# Fitting a minibinder to a bacterial DJ-1/PfpI protein

The site on this bacterial DJ-1/PfpI domain-containing protein poses a mixed chemical problem. Acidic side chains, amides and exposed backbone lie among prolines and other nonpolar groups, so a binder must cover greasy surface without stranding polar atoms. The structures here, and every verdict on whether binding rises, falls or holds, are computed rather than measured.

Target sequence: MIYVFMANGFEEVEALATVDFLRRCELDVTSVGIGSRQVTGSHAITVVCDIMDSELSLNHPIETIVLPGGMPGTINLEKSPVVQRLIDYCIDNQILICAICAAPSILGHKNILQGVKATCFPGFENELFGANLSNDYVCHDSNIITAKGVGYVFDFAQVIASQFVPPEKAAEIRRSLQCR

Starting binder, 74 residues: GFADVDVEGFNAEELIEFLRALIRAARAGEVDTDDLYKARRAVVDAMPVQDVTPEQRKELNRLIQEVREILRRR

In silico complex, binder last:
């Protein structure tokens, strides 16, 4: 299962484009609302998630978790005990963690980016404690994928999908979206 | 081949043994990339929700991630 978390103030495009792309790749994606199934993004778009955080179960294998950015969405994700426990679980089980825009700061504050090649939204670099900061748009180092921001959401989603489907399938899906 | 094995209904130990055999064959070059993706996906979809010890779950997660790392390096 791939979990995409959404808290009030989340970046709508980062979250929804990632869900859409991964589902086009025929991956099992569950959207998780923090505190409610109904969450409102940083640009006033309200979505109904598949589940809320209290319904999340470890009974199925977690393939990866996805932390979208946005403000205050990033702050609200970081404050969630469910999100904190899932990050710790992923680290303890060598499960891939994906974060975009401001959300890599959550991983930095947990000191799990020490020596890890990572990127983030401009201005958040000092929050990626101990990271090997990169100018790349998407970084994949260790079990961590990071991306710069919303303009690279399809690059981010394609790198994530390529972990679970053949790269040529992910590339075919990318072309079908009429991406340059 | 490994992609044609029906793992539906396998218990945790059967999935662990299947993944170990898959990894050995993949490292020997005996499983192509597409079959490796399909076999890994079949295990993830068939993974039991009950009668799995914490140790078995940790080993299943480790082996599933090891297959992903093999695929990443191809």
């Amino acid at each position: 299962m791939i979990y995409v978390f959404m808290a009030n103030g989340f970046e709508e495009v980062e979250a929804l484009a990632t869900v859409d792309f991964l589902r086009r790749c025929e991956l099992d994606v569950t959207s998780v609302g923090i505190g409610s199934r109904q969450v409102t993004g940083s640009h006033a778009i309200t979505v109904v998630c598949d589940i809320m955080d209290s319904e999340l179960s470890l009974n199925h294998p977690i393939e990866t978790i996805v932390l979208p950015g946005g403000m205050p969405g990033t702050i609200n994700l970081e404050k969630s005990p469910v999100v904190q426990r899932l990050i710790d679980y992923c680290i303890d089980n060598q499960i891939l963690i994906c974060a975009i825009c401001a959300a890599p700061s959550i991983l930095g504050h947990k000191n799990i980016l020490q020596g890890v090649k990572a990127t983030c939204f401009p201005g958040f670099e000092n929050e990626l404690f101990g990271a090997n900061l990169s100018n790349d748009y998407v970084c994949h180092d260790s079990n961590i994928i990071t991306a710069k921001g919303v303009g690279y959401v399809f690059d981010f989603a394609q790198v994530i999908a390529s972990q679970f489907v053949p790269p040529e399938k992910a590339a075919e899906i990318r072309r079908s979206l009429q991406c340059r | 081949g490994f992609a044609d094995v029906d793992v539906e209904g396998f218990n945790a130990e059967e999935l662990i043994e299947f993944l170990r055999a898959l990894i050995r064959a993949a490292r020997a070059g005996e499983v192509d990339t597409d079959d490796l993706y399909k076999a890994r996906r079949a295990v993830v979809d068939a993974m039991p929700v009950q009668d799995v010890t914490p140790e078995q779950r940790k080993e299943l997660n480790r082996l599933i991630q090891e297959v992903r790392e093999i695929l990443r390096r191809r």

All substitutions are in the binder. Each mutant is compared with the parent, the best design up to that point.

## 1. Position 65

Before glutamine 65 to leucine is ordered, is it expected to hurt binding?

Result: Yes, predicted binding suffers badly. Gln65, in the binder's third helix, rests against target Gln94; the mutant cannot be placed reliably. Leucine may be too nonpolar for this spot.

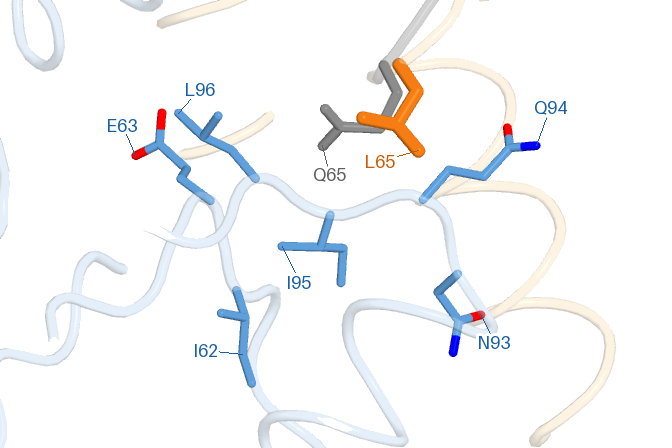
Glutamine 65 to leucine near target Asn93, Gln94 and Ile95, with the old side chain gray, the new one orange and target residues blue. These views use one predicted model apiece and draw its polar contacts as dashes; only those that persist from model to model count as bonds in the text.

## 2. Position 65

Suppose glutamine 65 to lysine were present. Would the model show a poorer binder?

Result: Yes, a far poorer one is predicted. Again no dependable complex emerges, so polarity alone seems insufficient beside target Gln94. Lysine's length or charge may be the obstacle.

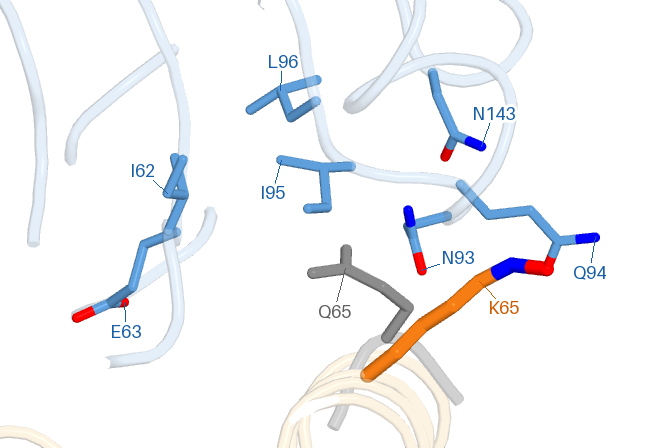
Glutamine 65 to lysine near target Glu63, Gln94 and Asn143.

## 3. Positions 40 and 72

Do arginine 40 to lysine and arginine 72 to phenylalanine weaken predicted binding?

Result: Yes, it is computed to be much weaker. In the parent, second-helix Arg40 forms a salt bridge with target Glu63 and touches Phe164, while third-helix Arg72 hydrogen-bonds to the backbone of target His140. The mutant's placement is uncertain, and neither substitution can be singled out.

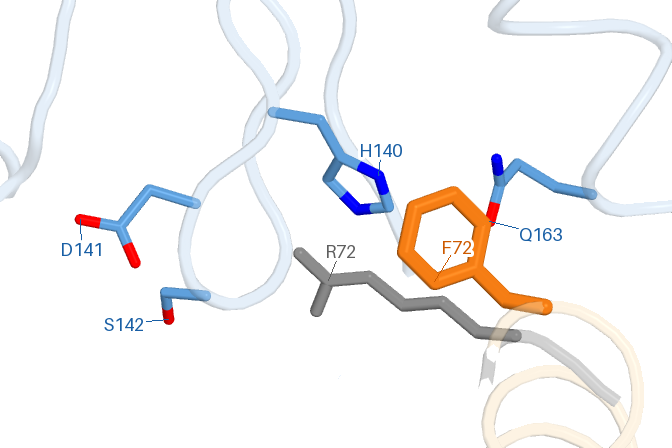
Arginine 72 to phenylalanine near target His140, Ser142 and Gln163.

## 4. Position 61

Quick question: does asparagine 61 to glutamine improve predicted binding?

Result: Yes, modelled binding goes up. Third-helix Asn61 hydrogen-bonds to target Tyr89 and Asn93. Gln61 instead bonds to the backbone of target Ile62 and lies against Ile95, its extra methylene plausibly supplying reach and nonpolar contact. This mutant becomes the parent.

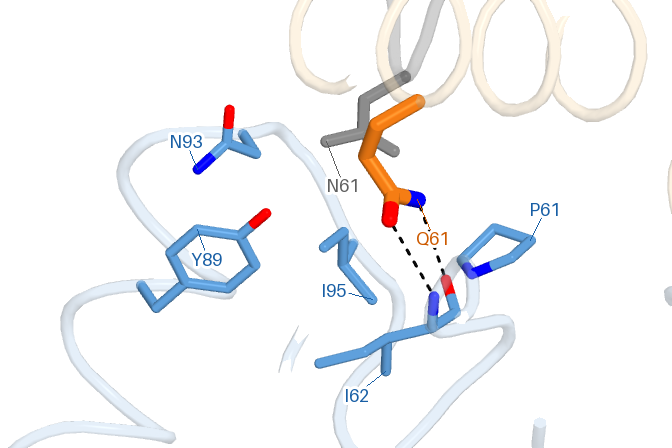
Asparagine 61 to glutamine near target Ile62, Tyr89, Asn93 and Ile95.

## 5. Positions 34 and 57

If aspartate 34 to alanine and arginine 57 to lysine were made, would predicted binding suffer?

Result: No, it is expected to hold about steady. Second-helix Asp34 only grazes target Pro166, and alanine makes no lasting contact. Third-helix Arg57 leans on target Asn59, which lysine merely brushes. These contacts look peripheral, and the parent stays.

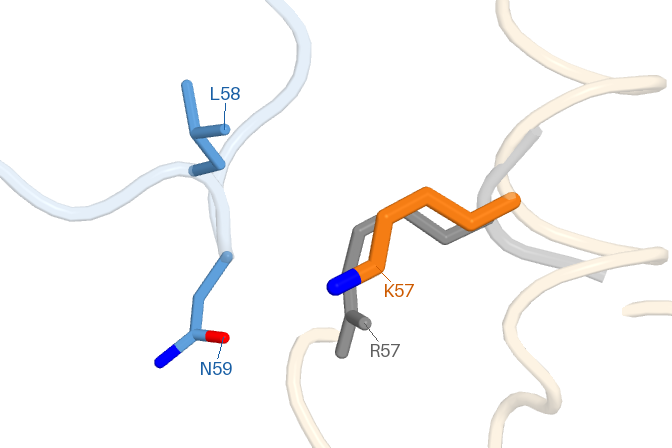
Arginine 57 to lysine near target Leu58 and Asn59.

## 6. Positions 68 and 72

Suppose someone swapped in arginine 68 to glutamate and arginine 72 to lysine. Would that be a predicted upgrade?

Result: No, a steep downgrade is predicted, with no trustworthy binding arrangement. The parent's third-helix Arg68 hydrogen-bonds to target Asn143 and Gln163 and lies against Phe164; its Arg72 bonds to target His140 and the Ser142 backbone. Charge reversal at 68 is a plausible cause, but is not tested alone.

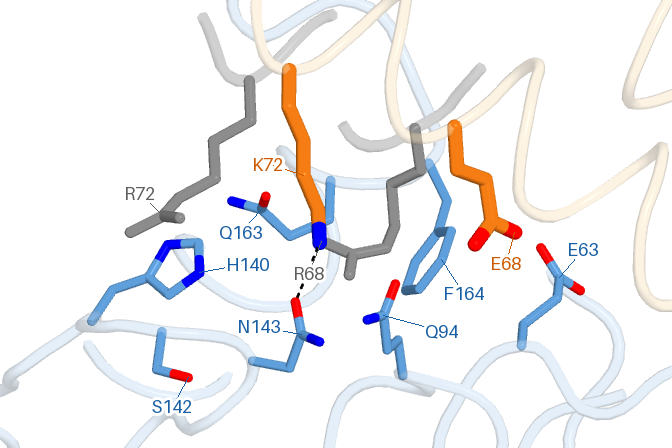
Arginine 68 to glutamate and arginine 72 to lysine near target His140, Asn143, Gln163 and Phe164.

## 7. Position 40

Before ordering arginine 40 to lysine alone, should we expect it to hurt binding?

Result: Yes, predicted binding suffers. Lysine keeps the charge but loses the salt bridge to target Glu63, which binder Arg41 takes over while releasing the backbone of target Glu26. Arginine's reach and broad guanidinium group appear to matter.

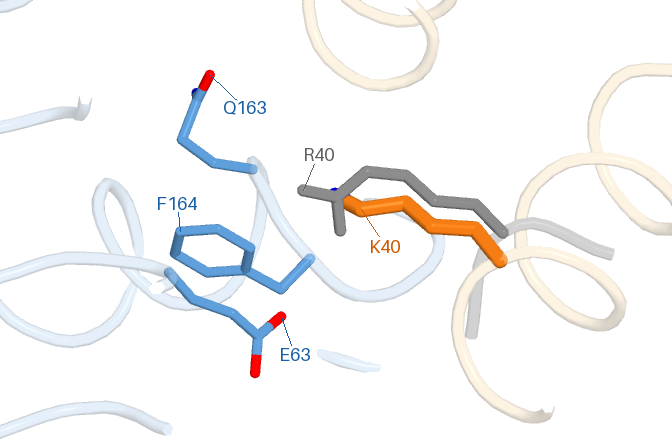
Arginine 40 to lysine near target Glu63, Gln163 and Phe164.

## 8. Positions 47 and 72

Suppose methionine 47 to tryptophan and arginine 72 to serine were present. Would the modelled binder be poorer?

Result: No, a better one is predicted. Met47, in a binder loop, touches target Pro61. Tryptophan, with its broad ring and hydrogen-bond donor, covers both His60 and Pro61 and bonds to the backbone of target Asn59. Ser72 trades arginine's bonds to target His140 and Ser142 for one to Gln163. The credit cannot be divided, and both substitutions carry forward.

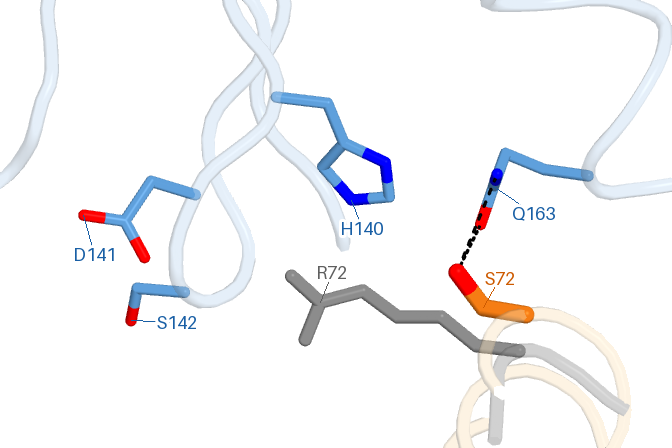
Arginine 72 to serine near target His140, Ser142 and Gln163.

## 9. Position 68

Does arginine 68 to alanine make this a weaker binder in the model?

Result: Yes, it is predicted to be far weaker. Alanine loses the hydrogen bonds to target Asn143 and Gln163 and the packing against Phe164. A methyl group presumably cannot span the gap, so the parent stays.

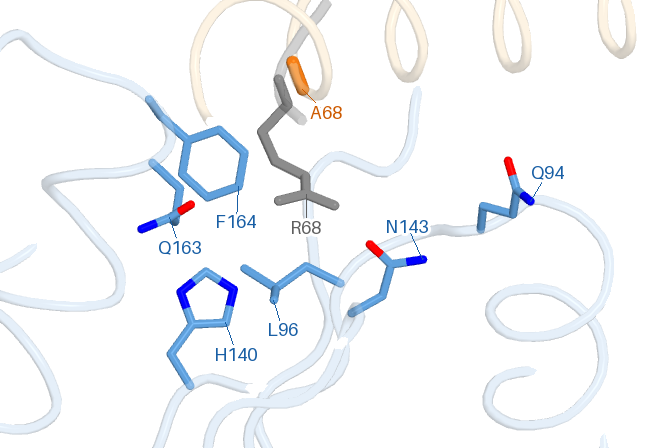
Arginine 68 to alanine near target Asn143, Gln163 and Phe164.

## 10. Position 40

Does arginine 40 to isoleucine give better predicted binding?

Result: No, the computed binding is much worse. Short, branched and uncharged, isoleucine keeps neither the salt bridge to target Glu63 nor the packing on Phe164. Binder Arg41 again turns to Glu63, apparently without making up the loss.

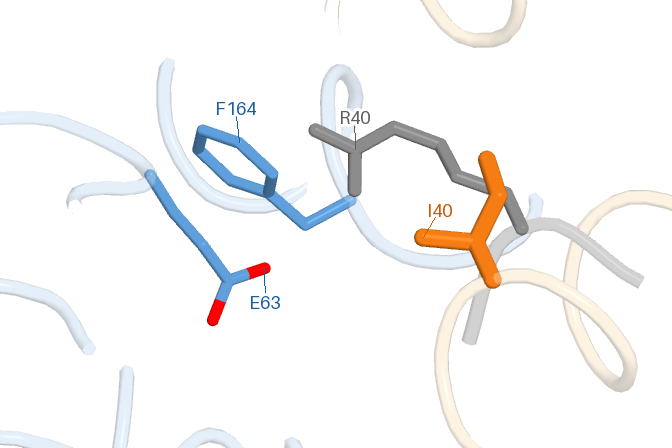
Arginine 40 to isoleucine near target Glu63 and Phe164.

## 11. Positions 58 and 65

If lysine 58 to arginine and glutamine 65 to serine were made, would modelled binding suffer?

Result: No, it is actually predicted to improve. Either residue at third-helix position 58 just skims target Asn93. Gln65, which in this parent bonds to the backbone of target Ile62, gives way to a serine that bonds to the Asn93 backbone and still touches Gln94. A small, neutral polar group may suit this spot, though serine is not tested alone. Binder Arg68 loses its bond to target Asn143. Both substitutions join the parent.

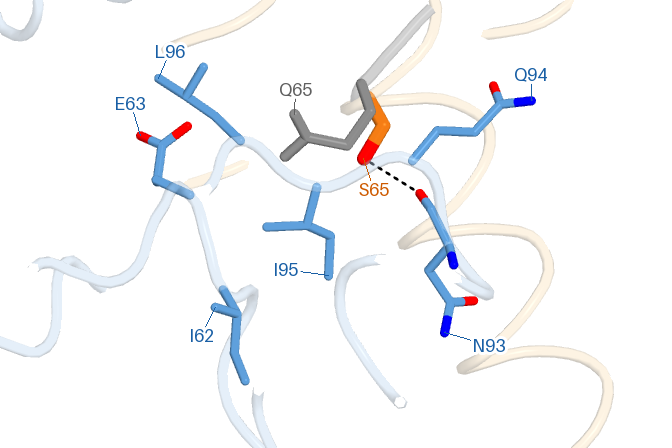
Glutamine 65 to serine near target Ile62, Asn93 and Gln94.

## 12. Positions 68 and 72

Would swapping in arginine 68 to asparagine and serine 72 to methionine be a predicted upgrade?

Result: No, the model shows a large downgrade. Arg68 lies against target Leu96, Gln163 and Phe164 and bonds to Gln163, whereas asparagine hardly reaches the last two. Met72 settles on target His140, which serine only brushes, but binder Arg40 loses its salt bridge. The shortening at 68 is a likely contributor.

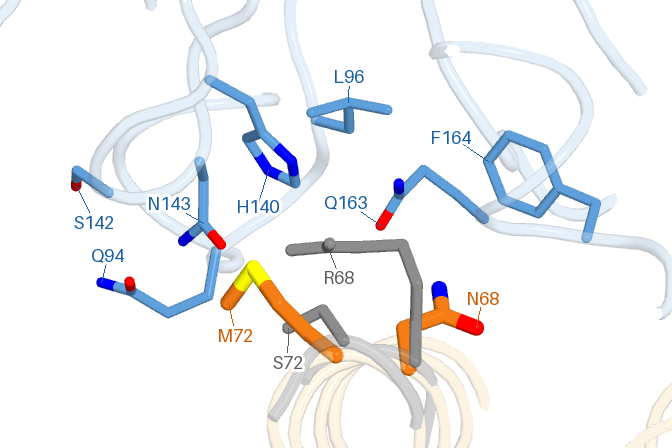
Arginine 68 to asparagine and serine 72 to methionine near target Leu96, His140, Gln163 and Phe164.

## 13. Positions 37 and 57

Before tyrosine 37 to histidine and arginine 57 to glutamate are ordered, are they expected to hurt binding?

Result: Yes, predicted binding suffers severely. Second-helix Tyr37 bonds to the backbone of target Ser162 and covers Phe164 through Pro167. The smaller histidine bonds to the Phe164 backbone instead and misses Pro167. Position 57 makes little contact either way, but its charge reverses, so either substitution could be responsible.

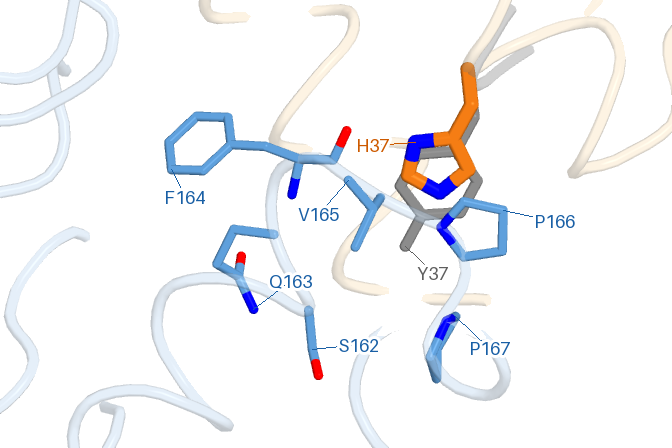
Tyrosine 37 to histidine near target Ser162 through Pro167.

## 14. Positions 57 and 68

Suppose arginine 57 to valine and arginine 68 to aspartate were present. Would the predicted binder be poorer?

Result: Yes, far poorer in the model, which finds no convincing complex. Arg57 only grazes target Leu58 and Asn59, so suspicion falls on the short, acidic Asp68, though this pairing cannot prove it.

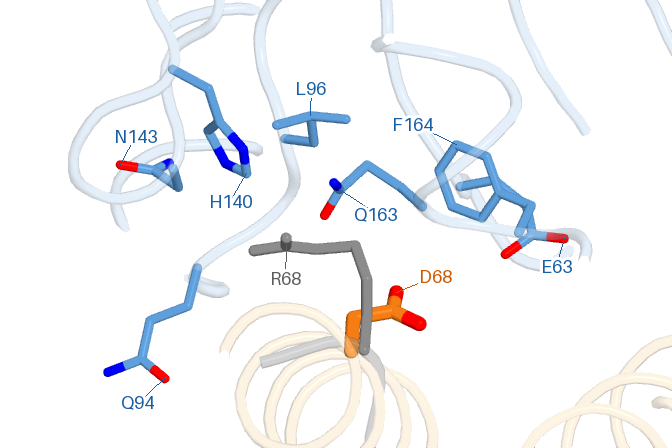
Arginine 68 to aspartate, laid onto the parent's pose, near target Leu96, Gln163 and Phe164.

## 15. Position 68

Does arginine 68 to asparagine alone weaken predicted binding?

Result: Yes, the prediction is far weaker, with no reliable placement. This substitution is therefore enough to account for the loss in mutant 12. A short amide seemingly cannot replace arginine's reach across target Leu96, Gln163 and Phe164.

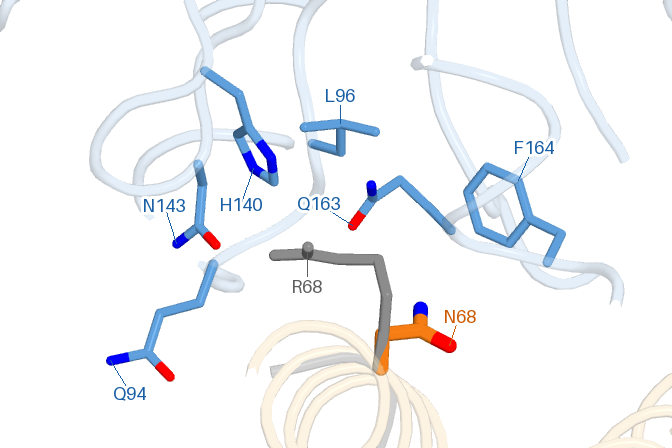
Arginine 68 to asparagine near target Leu96, Gln163 and Phe164.

## What this target wants

The best design is mutant 11, which carries Trp47, Arg58, Gln61, Ser65 and Ser72. Its interface is confidently modelled, and it is predicted to bind far better than the starting design.

Final sequence: GFADVDVEGFNAEELIEFLRALIRAARAGEVDTDDLYKARRAVVDAWPVQDVTPEQRRELQRLISEVREILSRR

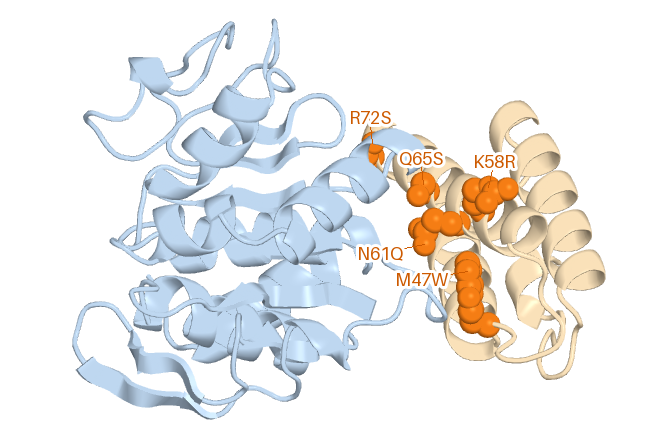
The final complex, with the target pale blue, the binder pale orange and side chains that differ from the start as orange spheres.

The predictions favor arginine at binder position 40, pairing with target Glu63, and at 68, reaching target Gln163 and Phe164. They favor glutamine over asparagine at 61, against target Ile62 and Ile95. With less certainty, because these positions are informative only in paired substitutions, they favor tyrosine at 37 along target Phe164 through Pro167, tryptophan at 47 over target His60 and Pro61, and serine at 65 beside target Asn93 and Gln94.

Binder positions 34, 57 and 58 appear peripheral, and 72 does not need arginine. The predictions argue against leucine or lysine at 65, and against shortening the side chain at 40 or 68, even where, as with lysine at 40, the charge is kept.